# Mutational analysis of a minibinder against a Thioalkalivibrio chemoreceptor zinc-binding domain protein

The binder covered a mostly helical surface of a chemoreceptor zinc-binding domain-containing protein from Thioalkalivibrio. This surface ran from a largely basic patch, across exposed nonpolar side chains, to an adjoining loop. The starting design, a 66-residue minibinder, laid two helices along it.

Target sequence: MTKADVIKRIHRARLSHKMWVSYAHGLIEGIPLDQDKVPVAPTDCKFGQWYYGEGRGLSDLASYCRIEPPHDELHATYRRIFNILFEEQTEKPTPLARLFGSTGFDDTRRLDRARELLPHLKQCSATILTHLDRLAEDIRAMDEEEVRRRLGGYPDDASADAVCEHCES

Starting binder sequence: QSPRILKIIKELAAEIFKEMKELLKEMEEDDEDDSEDGDEEEEDFKEAAGQFISFIRAYRELKEEQ

In silico complex, binder last:
Amino acid sequence: MTKADVIKRIHRARLSHKMWVSYAHGLIEGIPLDQDKVPVAPTDCKFGQWYYGEGRGLSDLASYCRIEPPHDELHATYRRIFNILFEEQTEKPTPLARLFGSTGFDDTRRLDRARELLPHLKQCSATILTHLDRLAEDIRAMDEEEVRRRLGGYPDDASADAVCEHCES
Amino acid sequence: QSPRILKIIKELAAEIFKEMKELLKEMEEDDEDDSEDGDEEEEDFKEAAGQFISFIRAYRELKEEQ
């Protein structure tokens, strides 16, 4: 990968995380968004594929390592919001709930629970964006040859479980 | 309610559009022939445009209900 490739990858990551947070926010507010555009499987995150793949050549940089904890927390928080919005909502109302007319009340409680998670999701995203910007600065400070040596010009089979592994306990 | 929601739509759409512009600028400043990631970048841009359009459609629907 060239320096330009890495910088573009970082901007792609910024866009992806903004898309997740913005769409989650819109759904929580009840905005009638296109359901076909909801990110369904955060585990298929393209940034994550790069981060644990080719991106591991940068794993000695603090700016690289600092991304992982807030990135993992963003995914976990998004999954919780997604489950509240879609899995709990897709169950049929019980006959008892229908008789008492409580379905609308349950929907309000669900949206409120999801809304309570939104500030945390936004904070994780802001932290990721800060570290992505720092990583871009570090890449711009490198020579083109150094970037190519670290990334993809010479794939290293030494999988870096010890290098790229998340440090959370 | 509706004015608040319309404002939120504009803010969220503007945030996505800003990041799309930054990505496009990086793609234009690459003067070298770099075909390694071209298809993936286009897919990301297309996906973001789809979400942006979804916000715009929602804005129009809610505005027409007023």

All structures and binding outcomes described here were predicted by computation, and none was measured. Each candidate was made from the best design at that point, called the parent.

## E61D

Binder E61, in helix 2, only grazed target P32. When it was shortened to aspartate, modelled binding held steady. D61 made no lasting contact, and binder S54 stopped packing against target Y23. The glutamate probably contributed little, and the parent was kept.

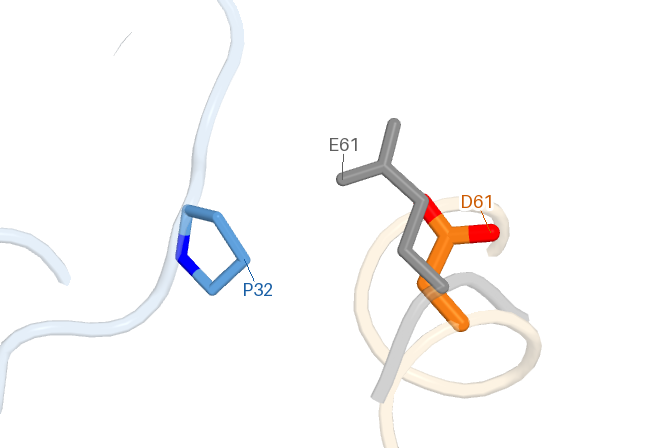
E61D near target P32, with the old side chain in gray, the new one in orange and the target residue in blue. These views use one predicted model apiece and draw its polar contacts as dashes; the text counts only contacts that most of the models share.

## M27A and E47M

Binder M27, in helix 1, brushed target K8, while E47, in helix 2, rested against target M19. Together, M27A and E47M appeared to hurt predicted binding and were dropped. A27 had no stable contact, and M47 left target M19 for a glancing contact with K37. New polar contacts from binder E15 and E19 evidently did not compensate, but neither mutation could be blamed individually.

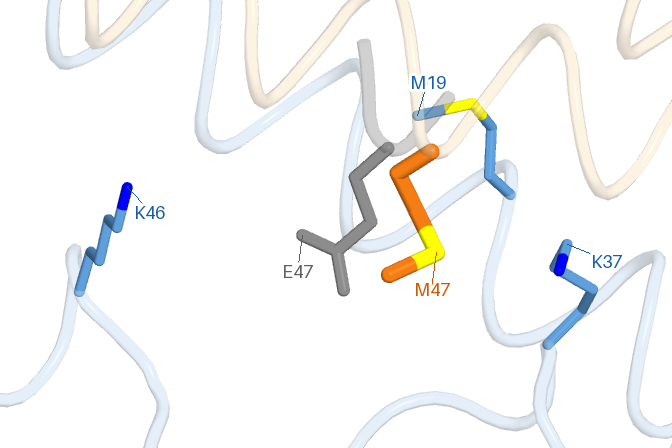
E47M with target M19, K37 and K46.

## E15L

Binder E15, in helix 1, lightly touched target K18 and S22. The candidate carrying E15L was predicted to underperform the parent and was set aside. L15 merely brushed target S22, and binder E47 lost its packing on target M19. Leucine may have removed a useful charge near the lysine while burying little in return.

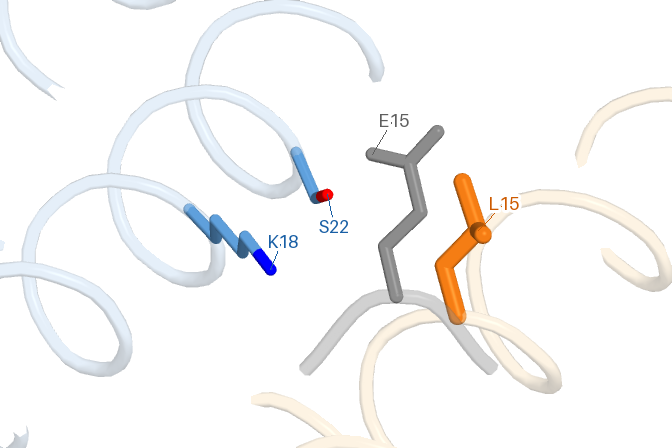
E15L with target K18 and S22.

## E15H and E40K

This candidate changed the lightly engaged binder E15 along with E40, which formed salt bridges from helix 2 to target R9 and R12. Relative to the parent, computed binding deteriorated, and the pair was discarded. H15 kept the same faint contacts, whereas K40 lost both bridges and placed a positive charge near target R9. Repulsion was a plausible cause, although the loss of E15 could also have contributed.

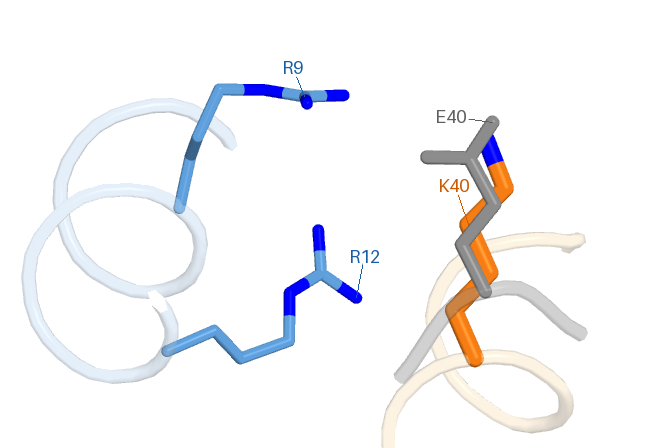
E40K with target R9 and R12.

## L12Q

Binder L12, in helix 1, lay against target S22 and H25. L12Q seemed to diminish predicted affinity sharply and was rejected. The candidate could not be placed reliably on the target, so its contacts were unknown. A polar amide was probably a poor substitute for leucine, since burying it costs hydration that must be repaid with hydrogen bonds.

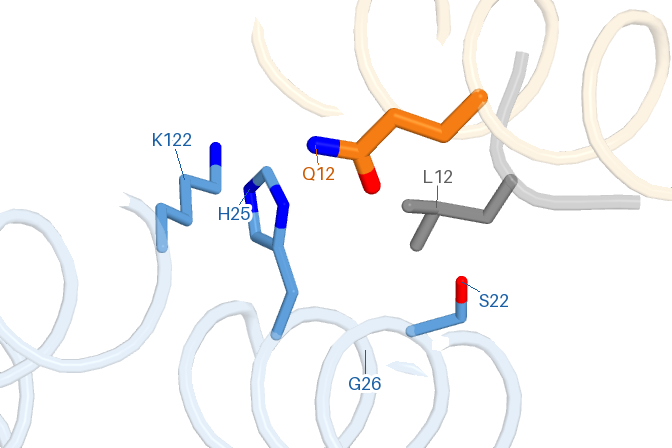
L12Q laid onto the earlier design's pose, with target S22, H25, G26 and K122.

## E26F

Binder E26, in helix 1, packed against target H11. The predicted effect of E26F, judged against the parent, was an improvement, and this candidate became the new parent. F26 contacted target I7 and K8 as well as H11. Elsewhere, binder E19 gained a salt bridge to target K18, and binder E47 lost its packing on target M19. The aromatic ring likely covered the histidine and neighbouring nonpolar atoms better than glutamate had.

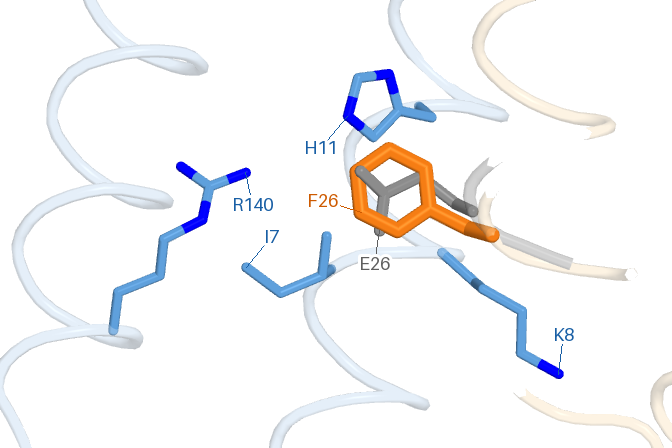
E26F with target I7, K8, H11 and R140.

## E19I and Q51F

Binder E19, in helix 1, lay against target R14, L15 and K18, forming salt bridges with both basic residues. Binder Q51, in helix 2, packed against target M19 and Y23 and hydrogen-bonded to the backbone of K37. With E19I and Q51F, modelled binding rose, and both were carried forward alongside E26F.

I19 contacted target L15, K18 and M19, while F51 contacted target M19, Y23 and K37. Binder E15 also gained a hydrogen bond to target S22. Flanking the target's methionine with nonpolar groups from both helices probably outweighed the lost polar interactions, although the two contributions were not separated.

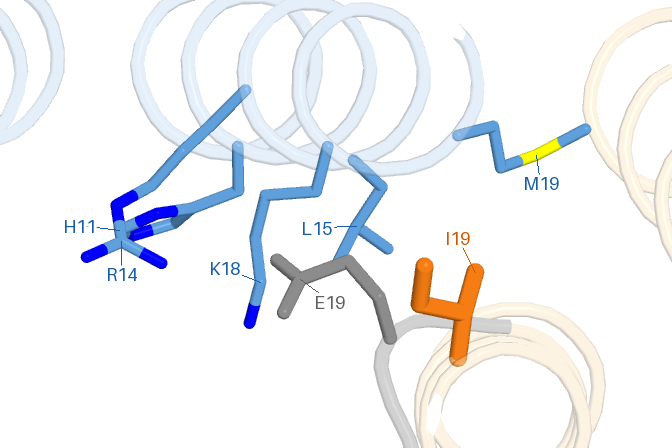
E19I with target H11, R14, L15, K18 and M19.

## I8L and E47D

Binder I8, in helix 1, rested on target E29. Binder E47 now packed against target M19 and K46 and formed a salt bridge with the latter. I8L with E47D appeared neutral for predicted binding, so the parent stayed. L8 additionally reached target H25 and I31, while D47 kept only the bridge. Either both changes were minor or they offset each other.

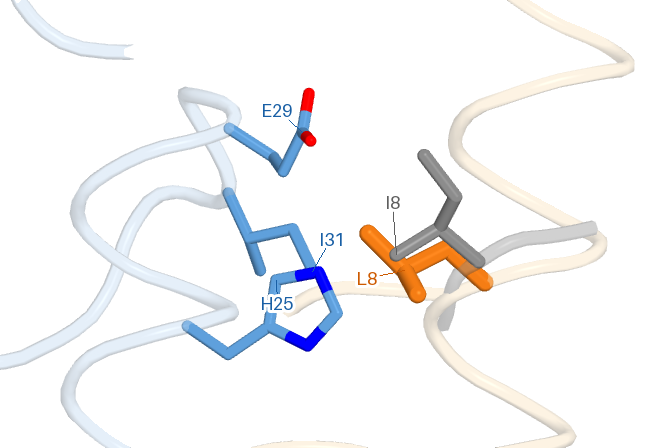
I8L, from the candidate also carrying E47D, with target H25, E29 and I31.

## I8L and S54Q

I8L, beside target E29, was next paired with a mutation of binder S54, which grazed target Y23 and L33 from helix 2. This candidate fell short of the parent in predicted binding and was not kept. L8 contacted target E29 and I31, and Q54 packed against and hydrogen-bonded to target Y23. However, binder A48 lost its packing on target M19, and binder E29 its bridge to target K8, suggesting that the local gains disturbed the wider fit.

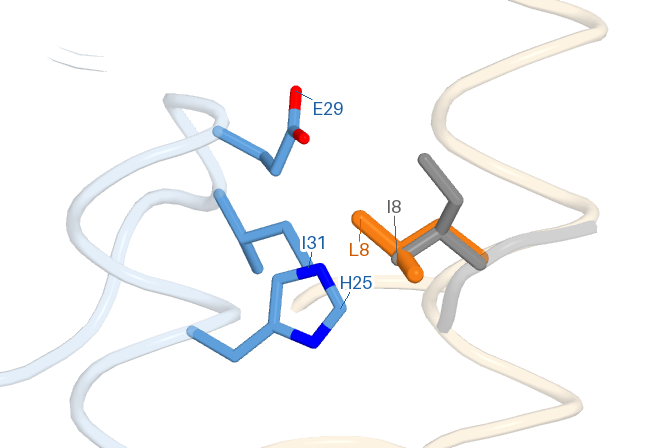
I8L, from the candidate also carrying S54Q, with target H25, E29 and I31.

## S54Q

Binder S54, with its light contacts to target Y23 and L33, was then mutated alone. Computed binding deteriorated greatly relative to the parent, which was retained. Q54 packed against target L33 and D34 and hydrogen-bonded to the D34 backbone. Meanwhile, binder E47 lost its hold on target K46, as did binder A48 on target M19. The longer side chain may have shifted helix 2, despite making more contacts itself.

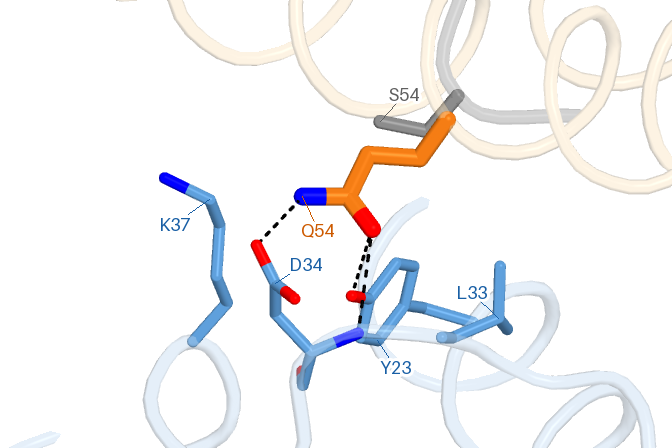
S54Q with target Y23, L33, D34 and K37.

## E47D

Binder E47, which touched target M19 and bridged to K46, was shortened on its own. E47D seemed to leave predicted affinity intact and was not adopted. D47 preserved the salt bridge but gave up the packing on both residues, suggesting that this packing was dispensable while the position remained acidic.

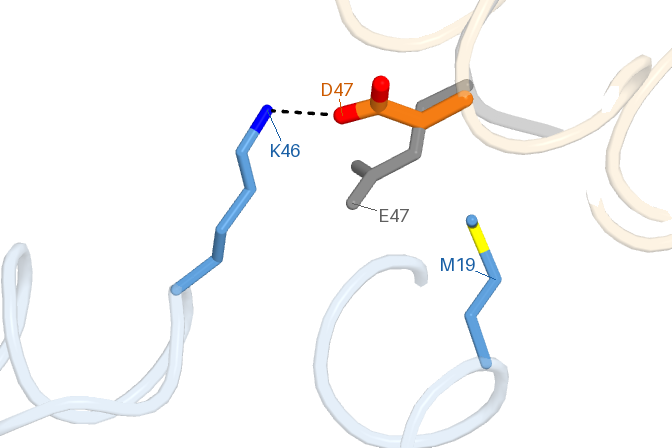
E47D with target M19 and K46.

## E40Q

In this parent, binder E40 formed a salt bridge with target R12. The computed effect of E40Q on binding was neutral, and the parent was unchanged. Q40 packed against the same arginine, while binder D37 gained bridges to target R9 and R12. The neighbouring acid may have made up for the missing charge.

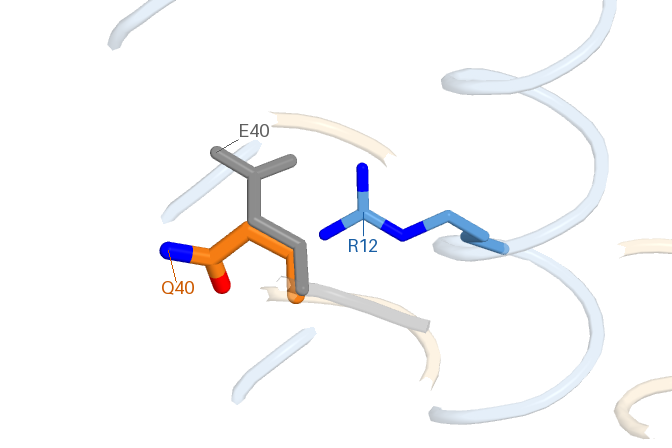
E40Q with target R12.

## I8L

Binder I8, lying against target E29, was next changed in isolation. With leucine there, modelled binding held steady, and the parent remained. L8 contacted target H25, E29 and I31, but the broader contact brought no evident benefit. Either aliphatic side chain apparently sufficed, which also pointed to S54Q as the liability in their earlier pairing.

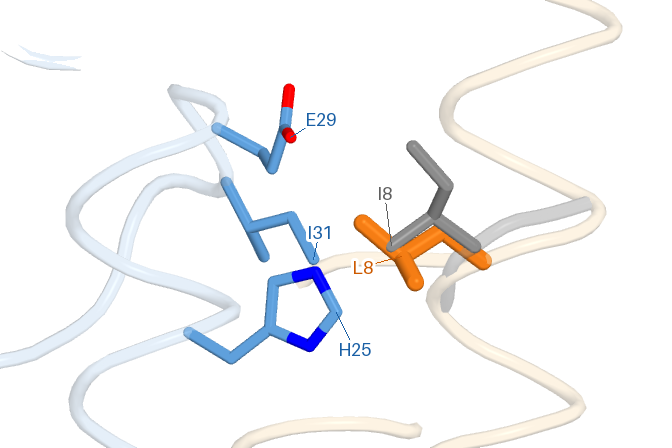
I8L alone, with target H25, E29 and I31.

## K25E and S54Q

Binder K25, in helix 1, had no persistent target contact, and S54 only skimmed target Y23 and L33. K25E with S54Q appeared to hurt predicted binding, and both were dropped. E25 likewise made no lasting contact. Q54 hydrogen-bonded to target Y23 and the D34 backbone, while binder E47 lost its packing on target K46. Given its effect alone, S54Q was the likelier cause.

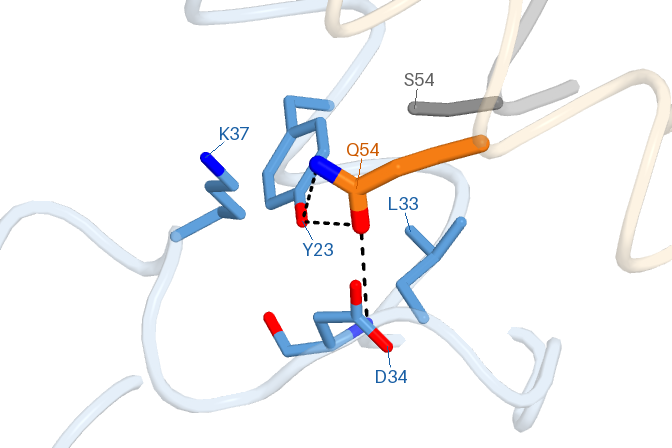
S54Q, from the candidate also carrying K25E, with target Y23, L33, D34 and K37.

## L12V and S35R

Binder L12 packed against target S22 and H25, whereas S35, in the binder's loop, had no stable target partner. The candidate carrying L12V and S35R was predicted to underperform the parent by a wide margin and was rejected. V12 still contacted both target residues, and R35 brushed target D5, so the contacts did not explain the loss. Valine is shorter than leucine and less favorable in helices, and L12Q had suggested a sensitive position, but a role for S35R could not be excluded.

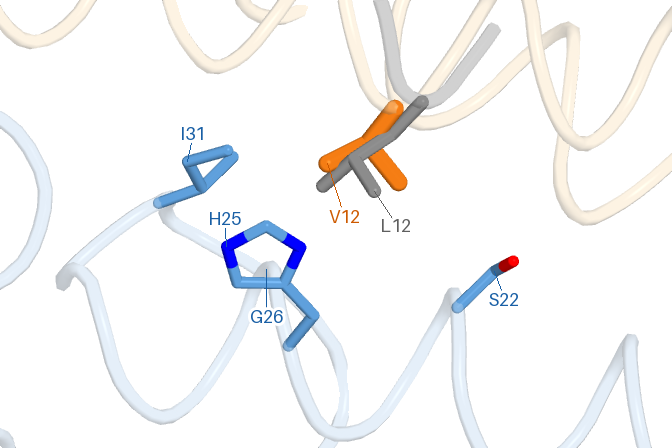
L12V with target S22, H25, G26 and I31.

## E29Q and D37E

Binder E29, in helix 1, bridged to target K8, and binder D37, in helix 2, sat near the like charge of target D5. With E29Q and D37E, predicted binding persisted essentially unchanged, and neither was kept. Q29 only grazed the lysine, and E37 remained near the aspartate. The lost bridge was probably worth little, as is common for ion pairs exposed to water.

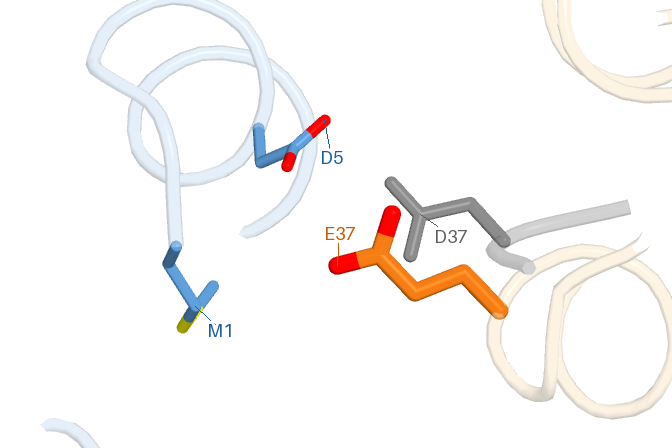
D37E with target M1 and D5.

## I19Y and F51I

Binder I19 contacted target L15, K18 and M19, and binder F51 contacted target M19, Y23 and K37. I19Y with F51I seemed to diminish predicted affinity, so the parent was retained. Y19 kept the same partners, I51 exchanged target K37 for W20, and binder E47 lost its contacts with target K46. Swapping the aromatic and branched side chains may have spoiled the fit, though neither mutation was isolated.

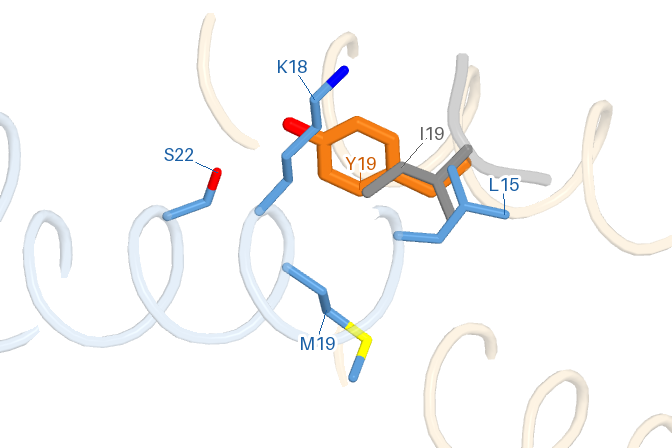
I19Y with target L15, K18, M19 and S22.

## I19M and D44E

Binder I19, on target L15, K18 and M19, was changed together with D44, which bridged from helix 2 to target R12 and K46. Judged against the parent, the predicted effect was neutral, and the pair was not adopted. Binder M19 kept the isoleucine's partners, while E44 bridged only to target R12. A flexible nonpolar side chain appeared acceptable at position 19, at least in this pairing.

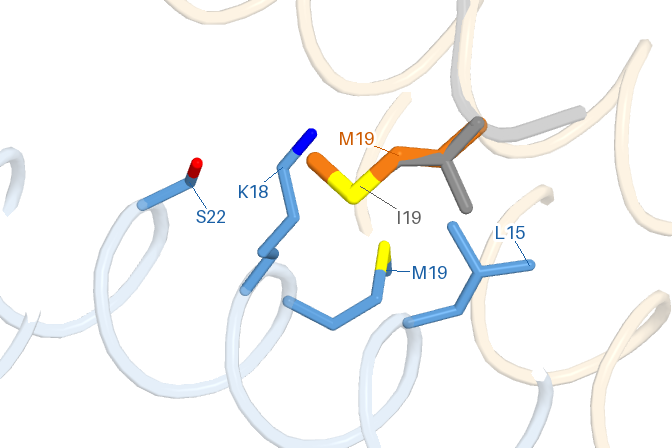
Binder I19M with target L15, K18, M19 and S22.

## The resulting design and its interface

The best design overall carried E19I, E26F and Q51F. It was predicted to bind better than the starting design, and its interface was modelled with confidence.

Final binder sequence: QSPRILKIIKELAAEIFKIMKELLKFMEEDDEDDSEDGDEEEEDFKEAAGFFISFIRAYRELKEEQ

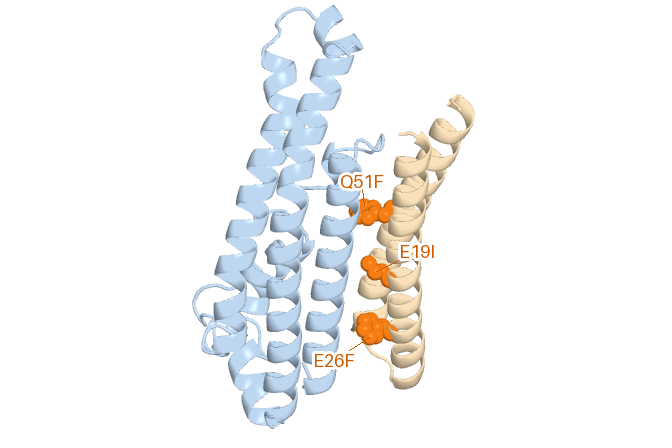
The whole final complex, with the target in pale blue, the binder in pale orange and the side chains changed by E19I, E26F and Q51F as orange spheres.

The predictions favored a nonpolar centre, with binder I16, I19, L23, A48, F51 and F55 covering target L15, M19 and Y23. Isoleucine at binder position 19 with phenylalanine at 51 was preferred to the original polar pair, and methionine at 19 appeared tolerable. On either side, the predictions favored phenylalanine at binder position 26, against target H11, and leucine at 12, against target S22 and H25. Binder position 8 accepted isoleucine or leucine.

Around this centre, binder acids at 29, 30, 40, 44 and 47 complemented target K8, R12 and K46, although individual bridges seemed expendable. The predictions argued against glutamine at binder positions 12 and 54 and leucine at 15, favoring the original leucine, small serine and glutamate, respectively. Valine at 12, lysine at 40 and methionine at 47 were also suspect, but only from paired mutations. Extra contacts or hydrogen bonds alone were not a reliable route to better predicted binding.